# Shaping a nanobody against ribonuclease VapC

A glutamine on the bacterial ribonuclease VapC makes backbone hydrogen bonds with two consecutive residues in the starting nanobody's CDR3 loop. Around it lie a hydrophobic patch, a proline-bearing loop and acidic side chains.

Target sequence: MTIFFDTNVLVYAQGPGIKGDKARQALTDGGVISVQVVNEFANVLRRKFRLEWNIVAAAVADVRELFDSIRPVDIETHEAAIALAEAHGFSFYDSLIVASALQAGCETLLTEDLQAGRRIDSLVVVNPFAADR

Starting nanobody: EVQLQASGGGFVQPGGSLRLSCAASGSISSILRMGWFRQAPGKEREFVSAIRLRRGDISYYADSVKGRFTISRDNSKNTVYLQMNSLRAEDTATYYCAPGFLFIGDDDDDYWGQGTQVTVSS

In silico complex, binder last:
Amino acid sequence: MTIFFDTNVLVYAQGPGIKGDKARQALTDGGVISVQVVNEFANVLRRKFRLEWNIVAAAVADVRELFDSIRPVDIETHEAAIALAEAHGFSFYDSLIVASALQAGCETLLTEDLQAGRRIDSLVVVNPFAADR
Amino acid sequence: EVQLQASGGGFVQPGGSLRLSCAASGSISSILRMGWFRQAPGKEREFVSAIRLRRGDISYYADSVKGRFTISRDNSKNTVYLQMNSLRAEDTATYYCAPGFLFIGDDDDDYWGQGTQVTVSS
């Protein structure tokens, strides 16, 4: 089973608490991300949490070390994202993540966002932070 | 499952030193970084320092403490330390340890603990 990780999982892994623990646990199983996820991660750390650039760079370096490769975002992914946004009403950046996950052949997209249990072609959206009930 | 507890706070005069400890209950093998955070009364919690626990020890510091604070770890004790030198009144805060670079969890659950108070005053 190949898992694609959304940005919010990476952000929670940088913090404490139950969501932080769940995010870190999910990341130890391995999976896939794209450059879009890394870009959003850096932006959240800088804009929302006001971390200094040397700390943002350190956090990004850690993410890069967790994954053997990080998928590029090319024009084919961009065009697929437009189609997904039109078909499903996702934001464009969410559509890029979904497109990347589909193109990577992932079966699961882990995210707190997008409706949990939703299926997009072969991809199932799973919220790793939902209560176990 | 890992629980982290900060300790070692106290009263100190400006220019003094304190050493804080962050003890983990359980394995920290899945944790990439341990961080120190602080919160002064009426202010938001802020990042102080972090140490990478995997793939070699690399230390990170907020600009406000760089050169004065040193983070380290004791491999045999599963413990991270923050040596605070040349303390200033603005370092007065409750200090917490937690995984990562962010202070974003839900409020005062058991994971956070009470923190440890550092007071720098003449």

All structures and binding effects here are computed, not measured. Numbering is sequential along each chain rather than by an antibody scheme, and every mutation is in the binder.

## Trial 1: P99E and G100S

In CDR3, P99 rests on target P16, and G100 grazes target Q14. Predicted affinity falls with P99E and G100S. No reliable pose emerges, perhaps because replacing proline and glycine together changes the loop's shape.

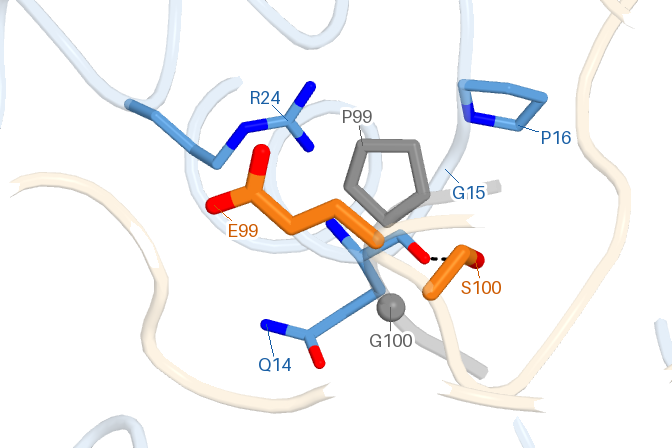
P99E and G100S near target Q14, G15, P16 and R24, with old side chains gray, new ones orange and target residues blue. Throughout, dashed lines are the polar contacts of just the one model drawn; the text follows the consensus of the predictions, so the two can differ.

## Trial 2: F101I and Y111S

F101I changes a CDR3 ring lying against target I55, A58 and A59, and Y111S changes another on target P16 and G17. Predicted affinity holds steady, and neither is kept. I101 retains the backbone bond to target Q14 and contact with A59, while S111 only brushes target P16. Neither ring appears essential.

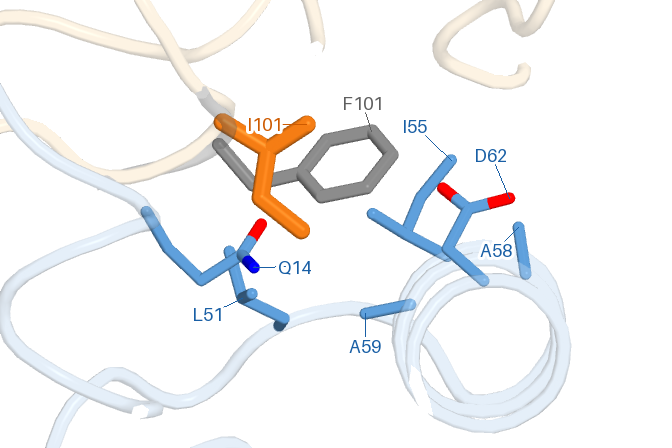
F101I beside target Q14, I55, A58 and A59.

## Trial 3: P99L

P99L alone replaces the proline on target P16. Predicted affinity is about the same, so proline stays. L99 reaches target R24 while binder A98 loses target P16, possibly an even trade.

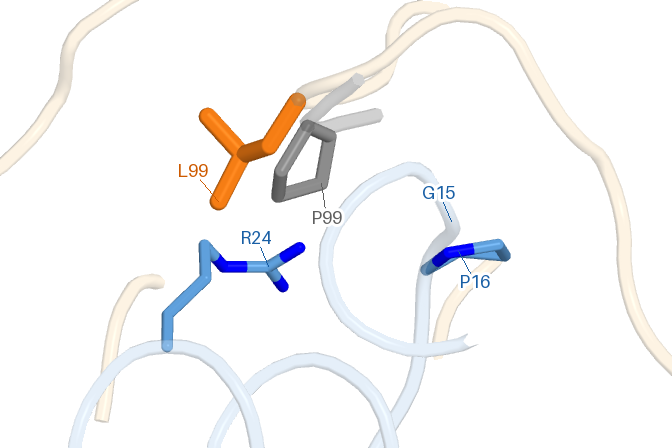
P99L with target G15, P16 and R24.

## Trial 4: L102F and F103N

In CDR3, L102 nestles among target V11, Q14, L45, F49 and L51, whereas F103 has no stable partner. L102F with F103N leaves predicted affinity level and is set aside. F102 loses target V11 and the backbone bond to Q14, and N103 skims target P16 and F49. A new salt bridge from binder R52 to target D62 may compensate.

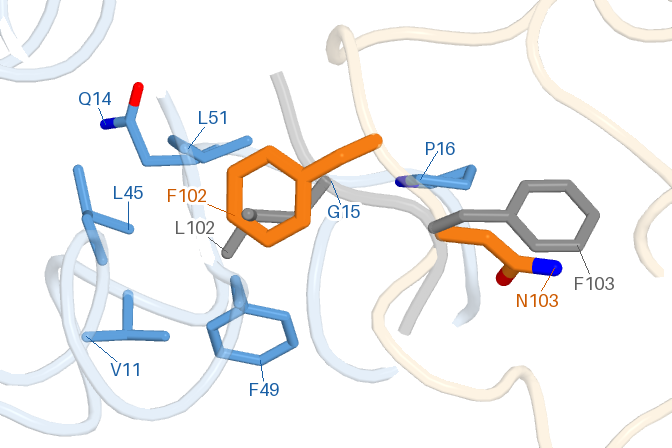
L102F and F103N among target V11, Q14, P16, L45, F49 and L51.

## Trial 5: S30T and F101L

S30T alters a CDR1 serine with no lasting contact, and F101L replaces the ring on target I55, A58 and A59. Predicted affinity is essentially unchanged, and the working design stands. T30 grazes target R24, while L101 preserves contacts with target Q14, I55 and A59. An aliphatic side chain seems adequate at 101.

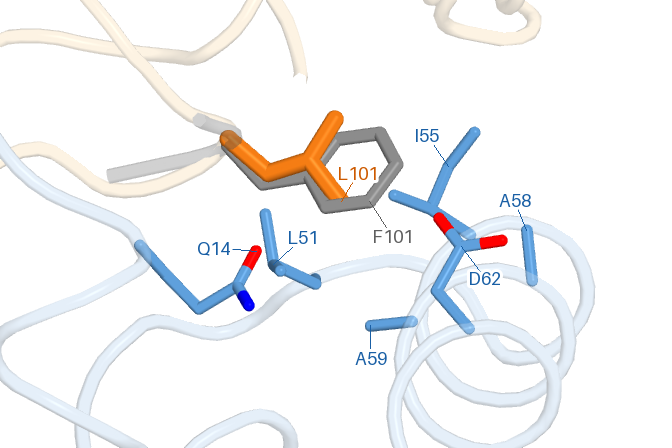
F101L against target Q14, I55, A58 and A59.

## Trial 6: S30K and R52Y

S30K changes the same serine, and R52Y replaces a CDR2 arginine just within reach of target E65. Predicted affinity stays level, so neither carries forward. K30 hydrogen-bonds to target Q25 and Y52 to target E65, but binder R55 loses its salt bridge to that glutamate. Gains and losses may cancel.

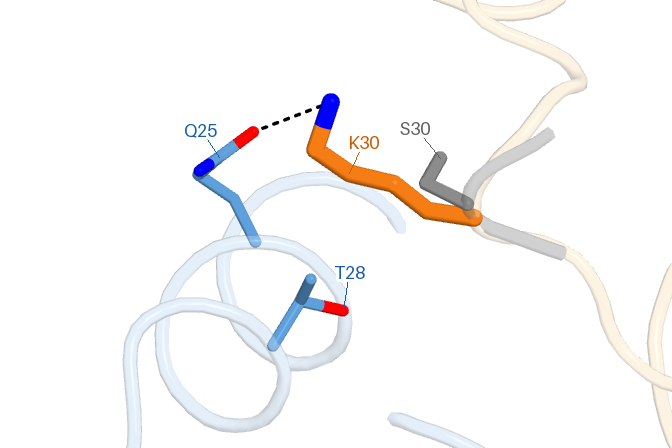
S30K beside target Q25 and T28.

## Trial 7: S30G and F101H

S30G removes the unengaged serine side chain, while F101H changes the ring on target I55, A58 and A59. Predicted affinity is lower, with no dependable pose. Polar histidine may suit this greasy patch poorly, though glycine could also loosen CDR1.

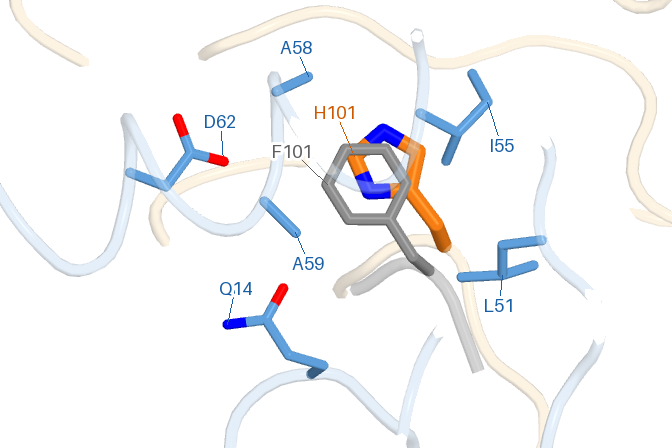
F101H near target Q14, I55, A58 and A59.

## Trial 8: R33K and A98P

R33 in CDR1 forms a salt bridge with target D62, and A98 in CDR3 touches target P16. With R33K and A98P, predicted affinity falls. The binder cannot be placed with confidence, so contacts cannot separate lysine's different geometry from proline's backbone restraint.

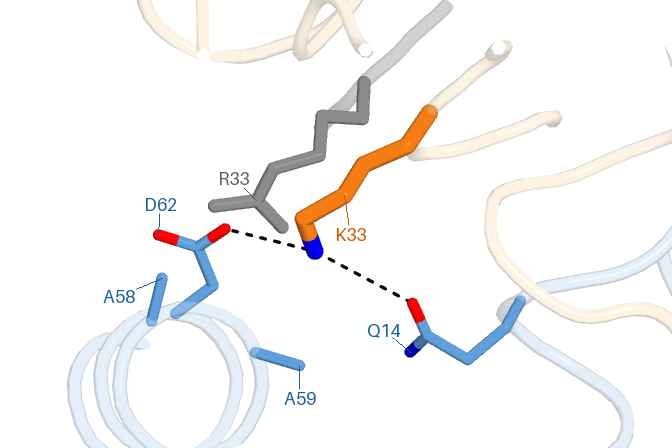
R33K with target Q14, A58, A59 and D62.

## Trial 9: F101H and L102Q

F101H and L102Q change both residues that bond to the backbone of target Q14 and cover the neighbouring hydrophobic patch. The pair has lower predicted affinity. Its pose is uncertain, but burying two polar groups on that surface is probably costly.

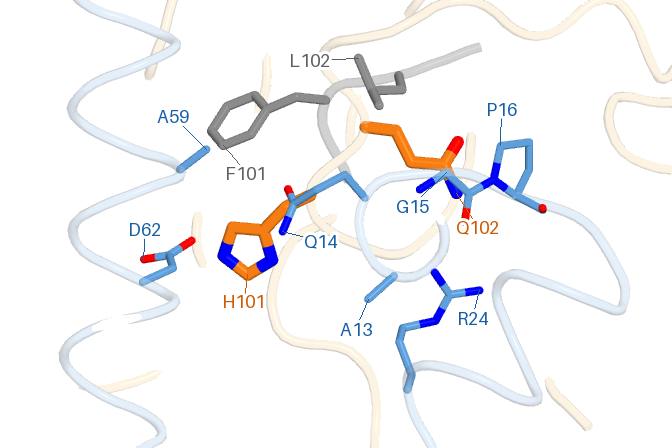
L102Q and F101H laid onto the working design's pose, near target Q14, P16, R24, A59 and D62.

## Trial 10: G100Q and F101H

G100Q adds a side chain where glycine brushes target Q14, and F101H replaces the ring on target I55, A58 and A59. Predicted affinity falls, and no clear pose results. Crowding at 100 or polarity at 101 could be responsible.

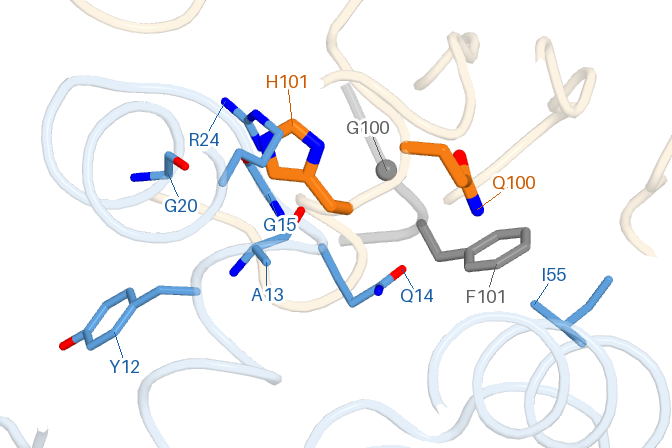
F101H and G100Q laid onto the working design's pose, near target Y12, Q14, R24 and I55.

## Trial 11: R55F and F101T

R55 in CDR2 pairs with target E65, while F101 covers target I55, A58 and A59. R55F with F101T gives lower predicted affinity and no trustworthy pose. Phenylalanine cannot form the salt bridge, and threonine offers less nonpolar surface, so either may contribute.

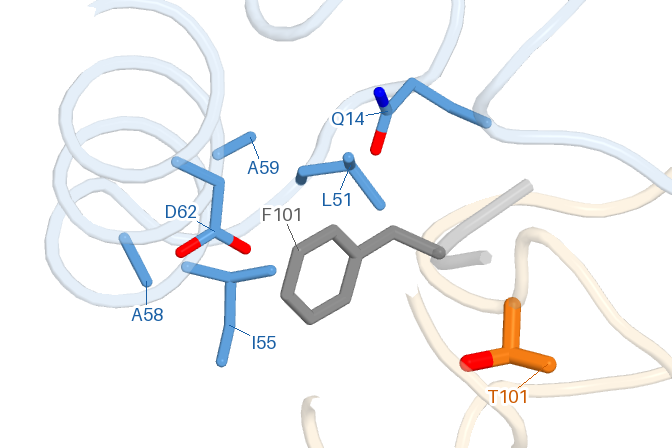
F101T beside target Q14, I55, A58 and A59.

## Trial 12: F101H and G105N

F101H, on the same hydrophobic patch, now accompanies G105N, at a CDR3 glycine with no steady partner. Predicted affinity is lower and the pose unresolved. Histidine is common to four unfavorable pairs, which implicates it, although it is never tested alone.

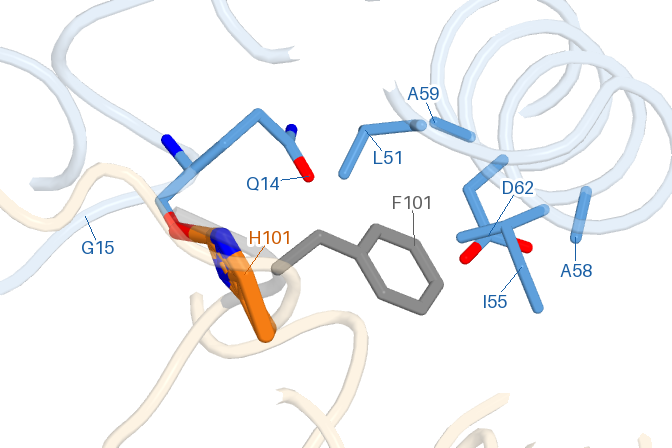
F101H among target Q14, L51, I55, A58 and A59.

## Trial 13: S30N and L32T

In CDR1, S30N replaces the unengaged serine, and L32T replaces a leucine pressed against target D62. Predicted affinity rises, and both enter the working design. N30 lightly touches target R24, Q25 and T28, while T32 only grazes target D62. Such faint contacts explain little, though withdrawing a greasy group from a carboxylate may help.

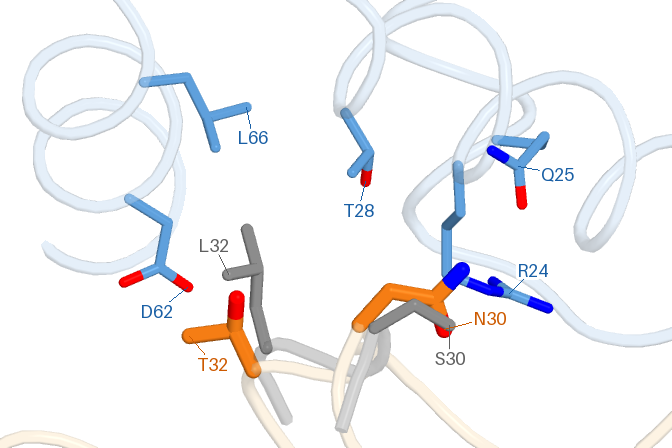
S30N and L32T with target R24, Q25, T28, D62 and L66.

## Trial 14: I104E

I104E puts a charge in CDR3 where isoleucine lies against target Y12 and F49. Predicted affinity falls, so the mutation is dropped. E104 keeps only target F49, suggesting that packing is lost without a charge partner to make up for it.

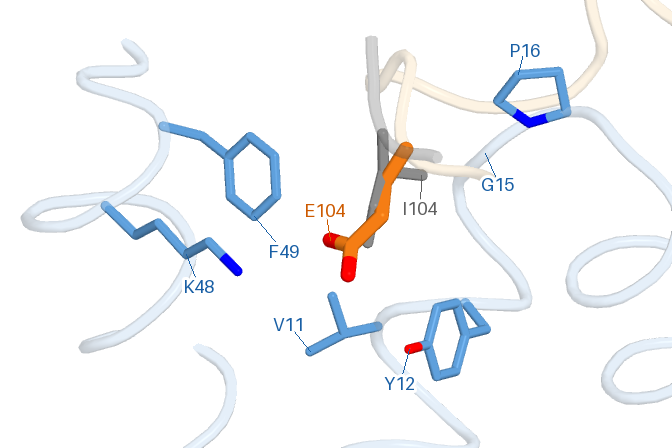
I104E near target Y12, K48 and F49.

## Trial 15: R33H

R33H replaces the arginine that leans on target D62 and forms a salt bridge with it. Predicted affinity is higher, and the working design takes the mutation. H33 hydrogen-bonds to the same aspartate. A compact donor may fit better here than a long, flexible cation.

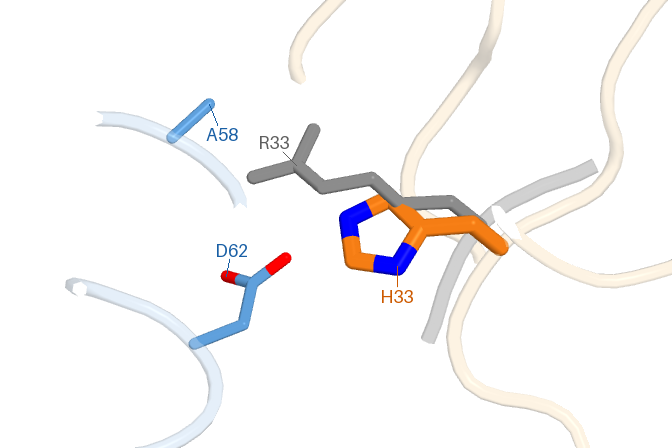
R33H beside target A58 and D62.

## Trial 16: G100R and F101G

G100R enlarges the glycine beside target Q14, and F101G strips the ring from target I55, A58 and A59. Predicted affinity falls sharply, with no credible pose. Lost hydrophobic cover and a distorted loop are both plausible causes.

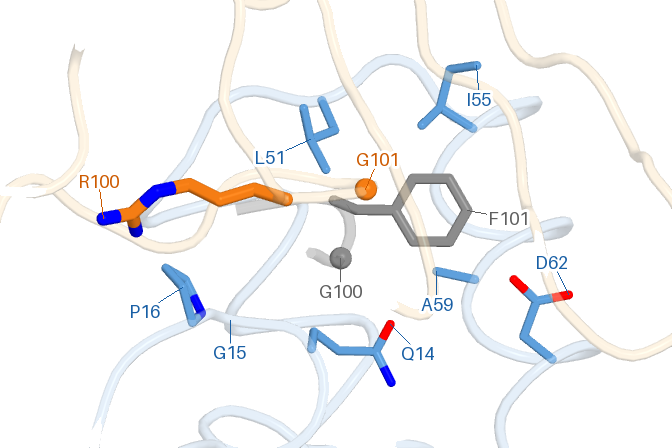
F101G and G100R near target Q14, P16, I55 and A59.

## Trial 17: I104E and G105P

In the working design, I104 now rests only on target F49, and G105 has no stable contact. With I104E and G105P, predicted affinity rises, and both are kept. E104 retains target F49 and forms a salt bridge with target K48. P105 makes no steady contact, so it may instead shape the loop to aim the glutamate. However, H33 is also new since trial 14, and other contacts shift: binder T32 gains a hydrogen bond to target Q14, while binder H33 loses its bond to target D62.

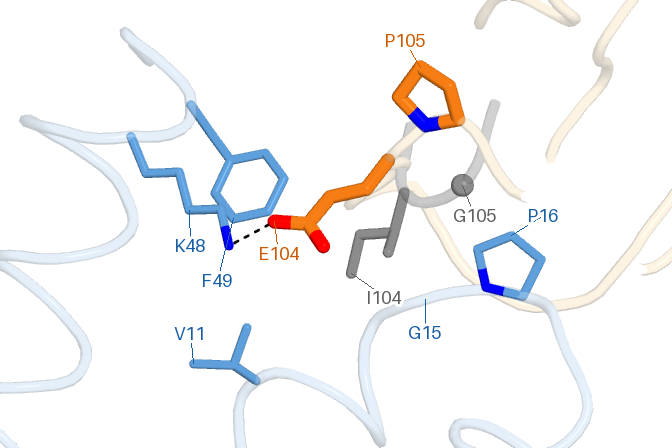
I104E and G105P with target V11, G15, P16, K48 and F49.

## What the target wants

The best design carries S30N, L32T, R33H, I104E and G105P, and its predicted affinity is far higher than the starting nanobody's.

Final nanobody: EVQLQASGGGFVQPGGSLRLSCAASGSISNITHMGWFRQAPGKEREFVSAIRLRRGDISYYADSVKGRFTISRDNSKNTVYLQMNSLRAEDTATYYCAPGFLFEPDDDDDYWGQGTQVTVSS

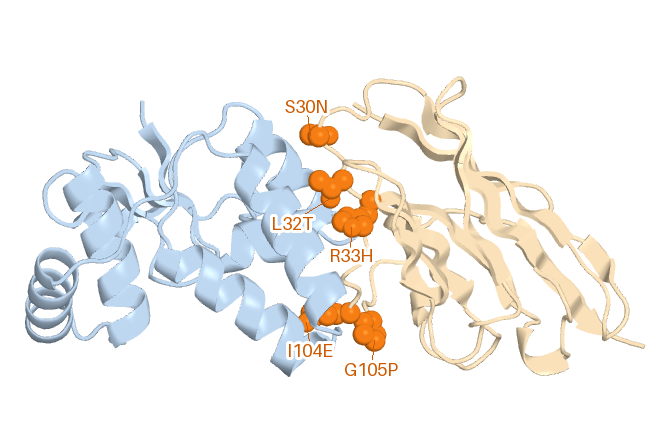
The whole final complex, with the target pale blue, the binder pale orange and side chains that differ from the start as orange spheres.

The predictions favor large hydrophobic residues at binder positions 101 and 102. In the confidently modelled final interface, both bond to the backbone of target Q14, and together they cover target L45, F49 and L51. Binder F37, F103, Y111 and W112 surround target P16, while binder R52, R54 and R55 supply positive charge to target D62 and E65.

In CDR1, compact polar residues are favored: asparagine at 30 together with threonine at 32, and histidine at 33. The latter two end up hydrogen-bonded to target Q14. Glutamate at 104 is favored only in the setting where it reaches target K48, with proline beside it.

The predictions argue against polar or tiny residues at 101, glutamine at 102 and replacement of G100, although each of these warnings rests on paired mutations.